# Side-chain changes in a minibinder against a Flavobacteriaceae SH3 domain-containing protein

The starting design is a helical minibinder of 63 residues that lays its first two helices against a largely loop-built surface of its target, an SH3 domain-containing protein from Flavobacteriaceae.

Target sequence: MKYLIGILFFTTSLNLFGQVAIINDKDGFTNVRLKPQQNSEIIYNLKTNQVFWFGEEDFYSDNVDWIMVEITKNKYSIECGSLDNLIGYVHKSRIKPLNTIKEYKGTELEFYYKTQPFNEKNKIIDYQNDYIVSIEGLHPWGTDGGKPKIEVKELEIKIKENSITVPEILISDIYECDNNFNIYKIGQTYFVHQWNSDGAGAYEIVWVFTEKGIEQRLVGTII

Starting binder sequence: MVEKYLKRNKELLENLTPEEAFKIFKRQFGYKFGIEDPEEVKKILKTFYKKEIGKLEPAEYFD

In silico complex, binder last:
Amino acid sequence: MKYLIGILFFTTSLNLFGQVAIINDKDGFTNVRLKPQQNSEIIYNLKTNQVFWFGEEDFYSDNVDWIMVEITKNKYSIECGSLDNLIGYVHKSRIKPLNTIKEYKGTELEFYYKTQPFNEKNKIIDYQNDYIVSIEGLHPWGTDGGKPKIEVKELEIKIKENSITVPEILISDIYECDNNFNIYKIGQTYFVHQWNSDGAGAYEIVWVFTEKGIEQRLVGTII
Amino acid sequence: MVEKYLKRNKELLENLTPEEAFKIFKRQFGYKFGIEDPEEVKKILKTFYKKEIGKLEPAEYFD
Repeated sequence: MKYLIGILFFTTSLNLFGQVAIINDKDGFTNVRLKPQQNSEIIYNLKTNQVFWFGEEDFYSDNVDWIMVEITKNKYSIECGSLDNLIGYVHKSRIKPLNTIKEYKGTELEFYYKTQPFNEKNKIIDYQNDYIVSIEGLHPWGTDGGKPKIEVKELEIKIKENSITVPEILISDIYECDNNFNIYKIGQTYFVHQWNSDGAGAYEIVWVFTEKGIEQRLVGTII
Repeated sequence: MVEKYLKRNKELLENLTPEEAFKIFKRQFGYKFGIEDPEEVKKILKTFYKKEIGKLEPAEYFD
């Protein structure tokens, strides 16, 4: 109860990097700069179809040209309570918000979580001050300090007749999820976007994949 | 078995360098298998890459 009230109050007072984008450059890369100006040091190169968080409020402002972005260094967002994201700046002309892309309405993709009740047997659960901080060494996305109710048994992805292999670790930290998605497709690349859980446990996930496999998983929450 | 666990993650490992794989998986070795020595983790990952992902030299296969 204490965490739920505190987190709800904190999250409702902030509109941070909850919105995601890809670069607006079909043919290559765009530079991420240390400072919001053209001649600033380049600290990273965003690639085509790489998903990142961006400052949506500034992006839609007429007075701001260089937008703060947040980029996971780990392309699968596999973390245990630690943030190792890169913060930098990208010119707004190079940002394509994911939600501005026409939603995929085709029938070639099947994307489905098979879920089951949480089974704590033979799992190491770490606590700090009576709150769960990790399950099996991973941050438990969807929880608010208590045990989750639902875990993922398997993620089924099929494109046409071909199953896409989902490495086990990529579903091992996902809890309290449903099968409600916004789906986008660019060329042969699919983007599956959802928000899961509620309140203090709410989290965002974007799966990026082709027929060849998973290229990225972005996971995070609004602070 | 750690090898079976790594096989269930093979497609991800194919897209990582061994250094990236170490950073992502080192906690899993400890939590799932009790393997906490970083050098032992690196050795197991190196062996997996040579055997399952990269081309194996005949002598390395039997060592």

All structures and binding outcomes described here are computed from models, and none is measured.

The binder's first helix meets a helical stretch of the target, Glu168 to Leu170, and neighbouring loops. Its Arg8 and Asn9 form hydrogen bonds to the target backbone, and its Leu12 supplies nonpolar packing. The second helix reaches the target's Asp126 and the loop from Glu136 to Leu138 through Gln28, Tyr31 and Lys32.

Each variant is built on, and compared with, the best design so far, called the reference. Residues numbered up to 63 are the binder's, and all higher numbers are the target's.

## 1. K32Y

K32Y produces much weaker predicted binding. In the reference, Lys32 of the second helix forms a salt bridge with the target's Glu136. Tyrosine has no positive charge to offer this carboxylate, which may explain why the variant finds no reliable placement on the target.

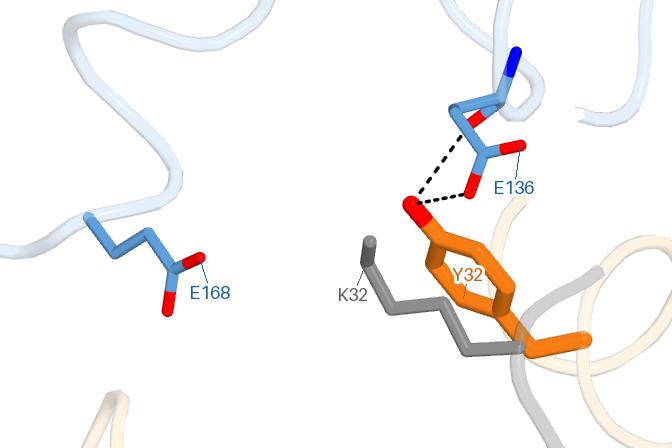
K32Y beside the target's Glu136 and Glu168, with the old side chain in gray, the new one in orange and target residues in blue. Each close-up shows one of several predicted models, with close polar atoms joined by dashes; the text follows the consensus of the predictions, so the two can differ.

## 2. R27L/Q28L/Y31N

The effect of R27L/Q28L/Y31N on modelled target engagement is a sharp reduction, with no dependable bound arrangement. Arg27 only grazes the target, but Gln28 hydrogen-bonds to the backbone of Glu136, and Tyr31 bonds to Asp126 while resting on Ile124, Glu136 and Gly137. Leucine cannot make the first bond, and asparagine is probably too short for the second, although the three changes cannot be weighed separately.

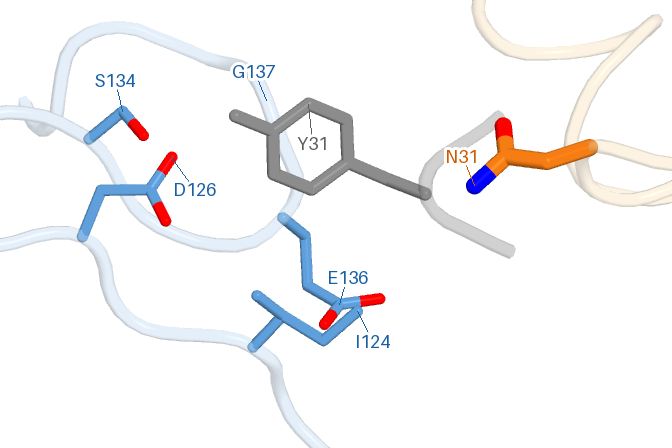
Y31N, overlaid on the earlier design's pose, with the target's Ile124, Asp126, Ser134, Glu136 and Gly137.

## 3. L12F/N15K

The L12F/N15K variant is predicted to bind far worse and is dropped. Leu12 normally sits against the target's Tyr76, Pro167 and Leu170, while Asn15 has a backbone hydrogen bond with Lys75. A bulkier ring at position 12, or a positive charge near the target's lysine, could be unfavorable, but the variant's placement is too uncertain to tell.

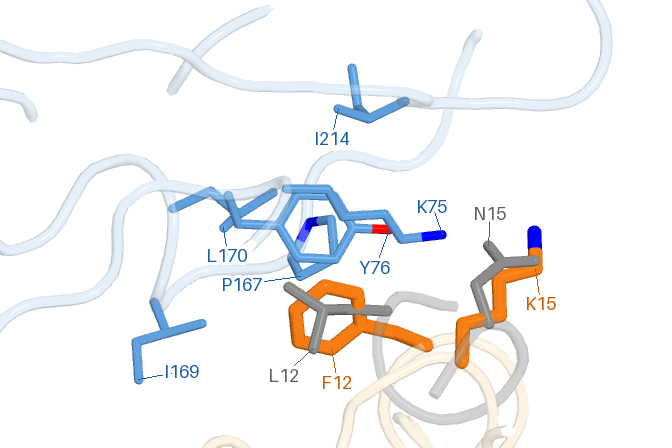
L12F/N15K among the target's Lys75, Tyr76, Pro167, Ile169, Leu170 and Ile214.

## 4. Y5F/E11D

The consequence of Y5F/E11D is greatly weakened predicted binding, again without a trustworthy model of the complex. In the first helix of the reference, Tyr5 lies against the target's Glu168 and Glu11 against Thr165. Both changes are conservative, removing a hydroxyl and a methylene respectively. Aspartate has less reach than glutamate and suits a helix less well, but the pair does not show which change is responsible.

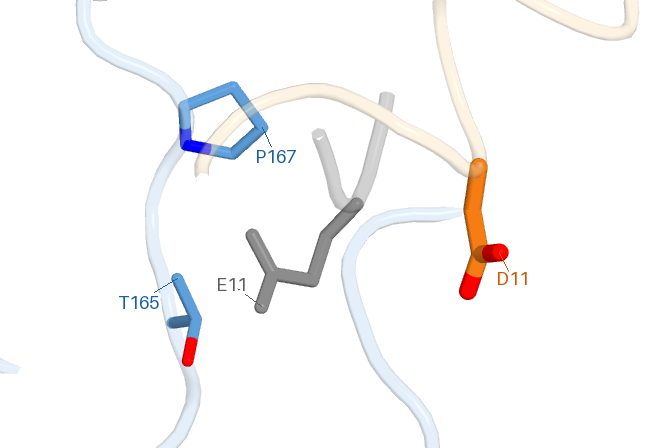
E11D, overlaid on the earlier design's pose, near the target's Thr165 and Pro167.

## 5. N9W/L16Y

N9W/L16Y yields far weaker predicted binding, and no convincing docked structure emerges. Asn9 hydrogen-bonds to the backbone of the target's Glu168 and Ile169, and Leu16, in the loop after the first helix, leans on Tyr76. Tryptophan is unlikely to reproduce the bonds of a small amide, and either new ring might crowd the interface.

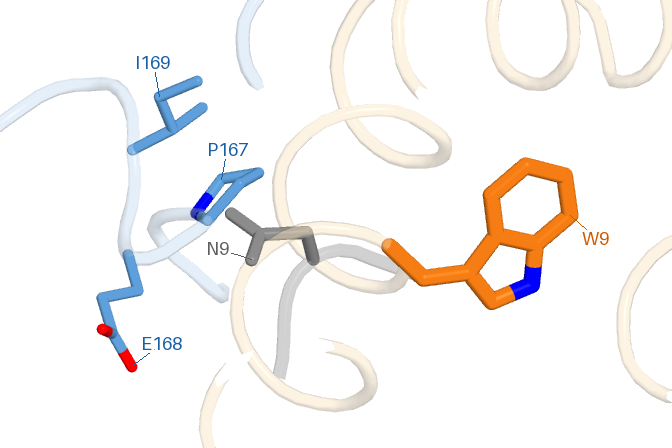
N9W, overlaid on the earlier design's pose, with the target's Pro167, Glu168 and Ile169.

## 6. E11I

With E11I alone, modelled engagement falls far below that of the reference. Isoleucine touches the target's Thr165 just as glutamate does, so the contacts do not explain the loss. Glutamate may matter through its charge or its compatibility with a helix.

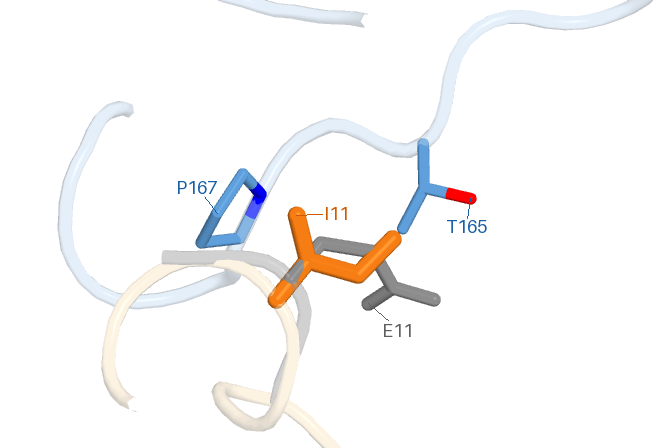
E11I next to the target's Thr165 and Pro167.

## 7. Q28S

The Q28S variant is expected to bind much worse and is set aside. Gln28 reaches the backbone of the target's Glu136 while lying against Leu138 and Ile169, whereas serine merely brushes Ile169. Polarity alone therefore seems insufficient, and the position appears to need both length and a hydrogen-bonding tip.

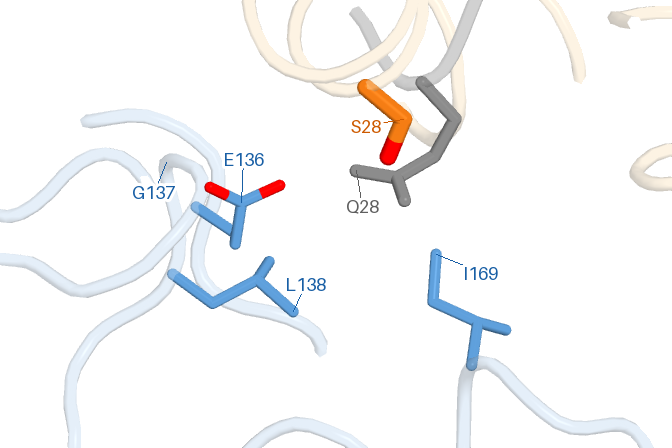
Q28S with the target's Glu136, Gly137, Leu138 and Ile169.

## 8. L12M/L16G

L12M/L16G severely weakens predicted binding and leaves the binder's position unresolved. Both leucines rest on the target's Tyr76 in the reference. Methionine is nonpolar but more flexible, and glycine removes a side chain while loosening the loop, so either could undermine this hydrophobic patch.

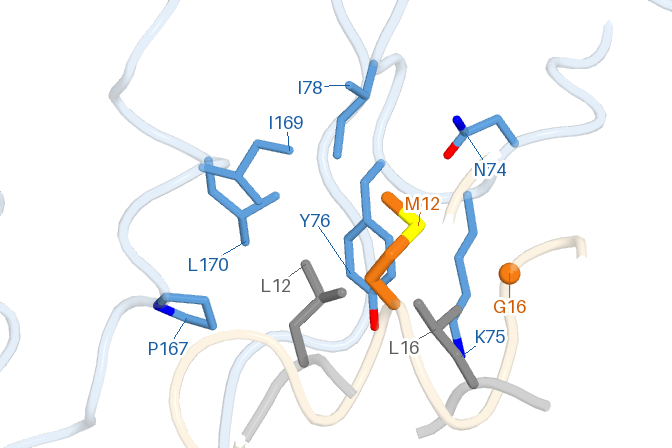
L12M/L16G, overlaid on the earlier design's pose, with the target's Asn74, Lys75, Tyr76, Ile78, Pro167, Ile169 and Leu170.

## 9. F29L

F29L produces tighter predicted binding and becomes the reference. Neither phenylalanine nor leucine at this position in the second helix makes lasting contact with the target. Elsewhere, Leu12 gains packing against the target's Ile78, while Phe25 loses its contact with Ile169. The smaller side chain may let the helices settle differently, which would make the benefit indirect.

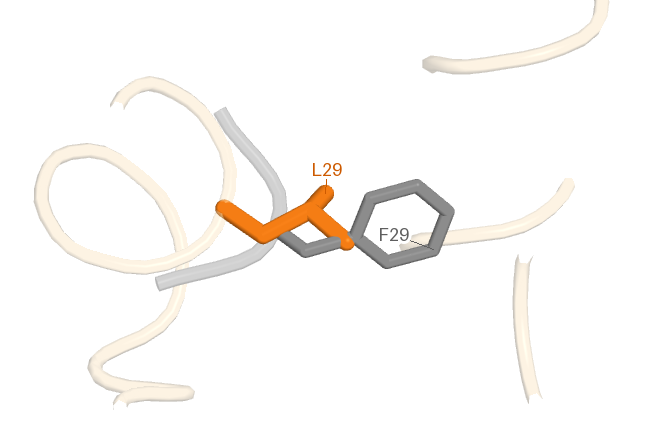
F29L, with no target residue close enough to be drawn.

## 10. E11N/N15P

The effect of E11N/N15P is a steep decline in modelled engagement. Asn11 keeps the contact with the target's Thr165 and adds a hydrogen bond to it, and Leu12 picks up Leu170. Pro15, like Asn15 in this reference, only skims Lys75 and Tyr76. These contacts do not account for the decline, which might instead reflect the lost charge or proline's strain on the helix.

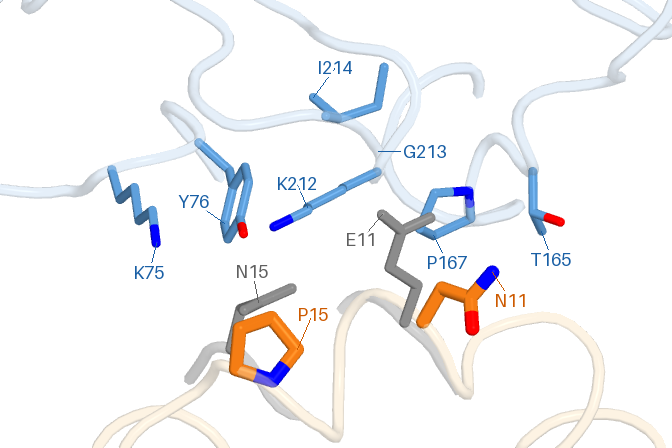
E11N/N15P with the target's Lys75, Tyr76, Thr165, Pro167, Lys212, Gly213 and Ile214.

## 11. E11Q/L12F

The E11Q/L12F variant is predicted to bind far worse and is discarded. Gln11 exchanges firm contact with the target's Thr165 for glancing contacts with it, Pro167 and Lys212 to Ile214. Phe12 retains leucine's partners and adds Ile169 and Leu170. At the target's Tyr76, Asn15 gains a hydrogen bond and packing, but Leu16 loses contact. Broader coverage at position 12 does not, in this pairing, bring a better prediction.

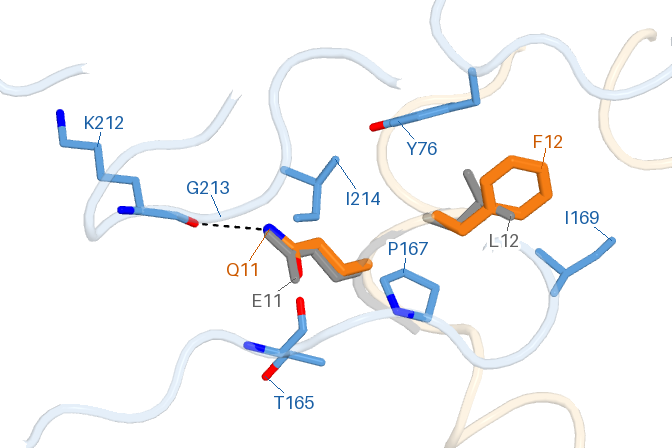
E11Q/L12F with the target's Tyr76, Thr165, Pro167, Ile169, Lys212, Gly213 and Ile214.

## 12. N9I

The consequence of N9I is much weaker predicted binding, with no reliable bound geometry. Isoleucine is close to asparagine in size, but its side chain cannot hydrogen-bond to the backbone of the target's Glu168 and Ile169. Because this change stands alone, it supports the inference that the amide of Asn9 anchors the first helix.

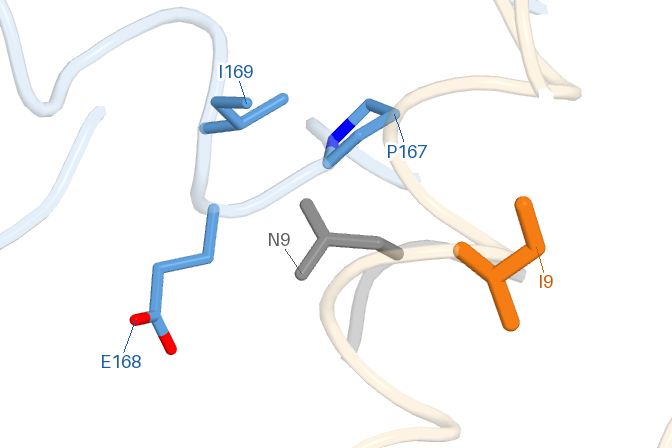
N9I, overlaid on the earlier design's pose, beside the target's Pro167, Glu168 and Ile169.

## 13. Y5F/G30S

Y5F/G30S gives tighter predicted binding and is carried forward alongside F29L. Phe5 keeps tyrosine's contact with the target's Glu168 and adds Ile169. Leu12 and Phe25 also gain contact with Ile169, and Asn15 settles against Tyr76. Position 30 has no persistent target contact with either residue, though replacing glycine could steady the second helix.

Neither change can take sole credit. Phenylalanine is evidently acceptable at position 5 here, which casts suspicion on E11D in variant 4, although the backgrounds differ.

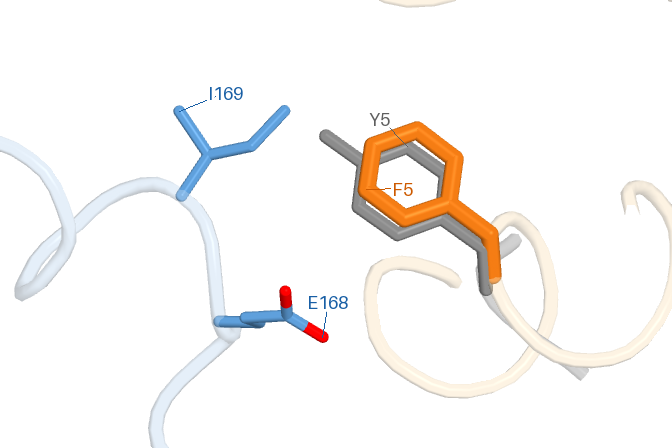
Y5F against the target's Glu168 and Ile169.

## 14. N9S/L16R/R27L

Under N9S/L16R/R27L, modelled engagement is greatly reduced and the binder cannot be placed with confidence. In this reference, Arg27 hydrogen-bonds to the backbone of the target's Gly137, which leucine's side chain cannot do. Serine also shortens the anchor to Glu168 and Ile169, and Arg16 brings charge to a nonpolar contact with Tyr76. Any of these could contribute.

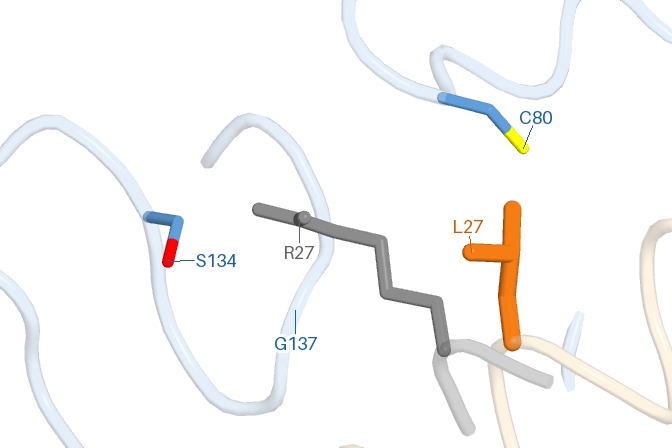
R27L, overlaid on the earlier design's pose, near the target's Cys80, Ser134 and Gly137.

## 15. L12F/I24V

The L12F/I24V variant is expected to bind much worse and is not retained. Phe12 adds the target's Leu170 to its partners, and Asn15 gains a hydrogen bond to Tyr76. However, the shorter Val24 keeps Ile78 but loses Cys80, Phe5 leaves Glu168 and Ile169, and Phe25 leaves Ile169. The larger ring may displace its neighbours, although L12F is never tested alone.

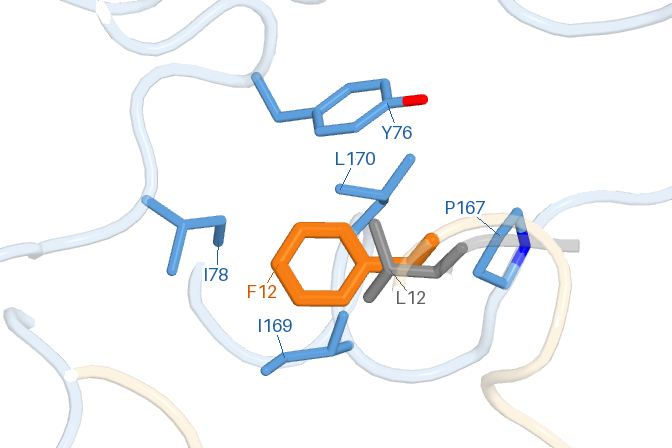
L12F with the target's Tyr76, Ile78, Pro167, Ile169 and Leu170.

## 16. E11D/I24V/Y31L

E11D/I24V/Y31L weakens predicted binding by a wide margin. Asp11 only grazes the target's Thr165 and Pro167, and Val24 again loses Cys80. Leu31 keeps Ile124 and Glu136 but gives up Gly137 and Asp126, including the hydrogen bond. Arg27 gains a bond to Ser134, while Phe5 loses both its partners and Asn9 its packing on Glu168. The three smaller side chains together appear to thin the interface along both helices.

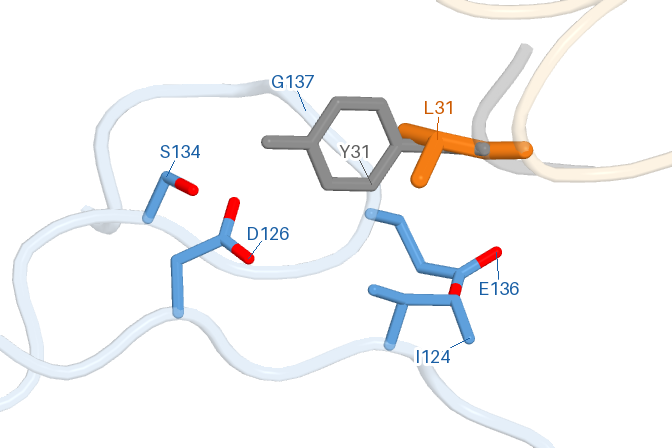
Y31L with the target's Ile124, Asp126, Ser134, Glu136 and Gly137.

## 17. K50S/K55L/P58K

K50S/K55L/P58K produces tighter predicted binding and is adopted. The changes lie in the third helix, the following loop and the fourth helix, respectively, and none of the positions holds a stable target contact before or after. The interface therefore offers no explanation, and an effect on the binder's own fold or charge is only a possibility.

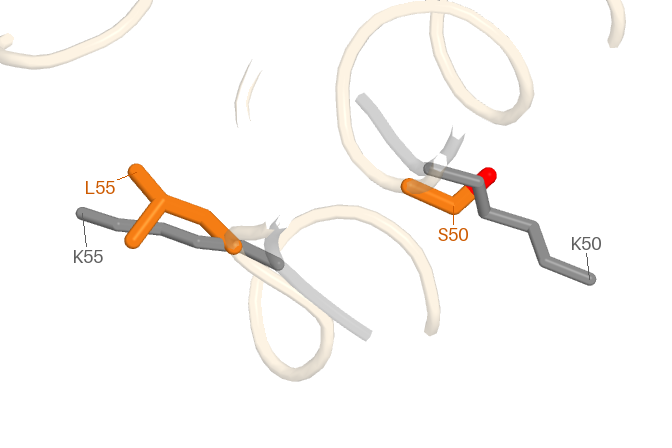
K50S and K55L, with no target residue near enough to be drawn.

## The resulting design

Variant 17 is the best overall and carries Y5F/F29L/G30S/K50S/K55L/P58K. It is predicted to bind far better than the starting design, with a confidently modelled interface.

Final binder sequence: MVEKFLKRNKELLENLTPEEAFKIFKRQLSYKFGIEDPEEVKKILKTFYSKEIGLLEKAEYFD

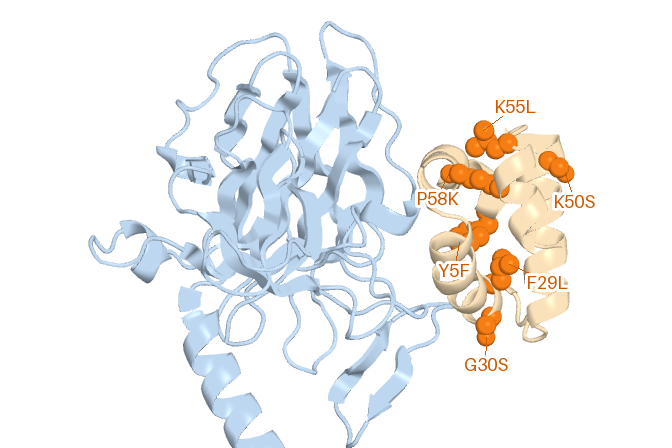
The final complex, with the target in pale blue, the binder in pale orange and side chains that differ from the start as orange spheres.

## What the predictions favor for this target

The predictions favor precise polar contacts around nonpolar packing. Single changes give the clearest support to four binder residues: the small amide of Asn9 against the target backbone at Glu168 and Ile169, the longer amide of Gln28 against the backbone of Glu136, the positive Lys32 paired with Glu136, and Glu11 beside Thr165. The role of Glu11 is unexplained, but every variant replacing it fares much worse.

Combined changes suggest keeping Tyr31 for its ring and its bond to the target's Asp126, and Arg27 for the backbone of Gly137. They also favor aliphatic Leu12, Leu16 and Ile24 over the target surface formed by Tyr76, Ile78, Cys80 and Pro167. Phe5 and Phe25 join Leu12 around the target's Ile169. Arg8 bonds to Glu168 through both backbone and salt bridge, but is never varied.

The models argue against shortening the polar anchors, making them hydrophobic, or enlarging position 12 merely to add contacts. Five of the six retained changes lie outside the contact surface, so the most promising course appears to be preserving these interface residues while adjusting the scaffold behind them.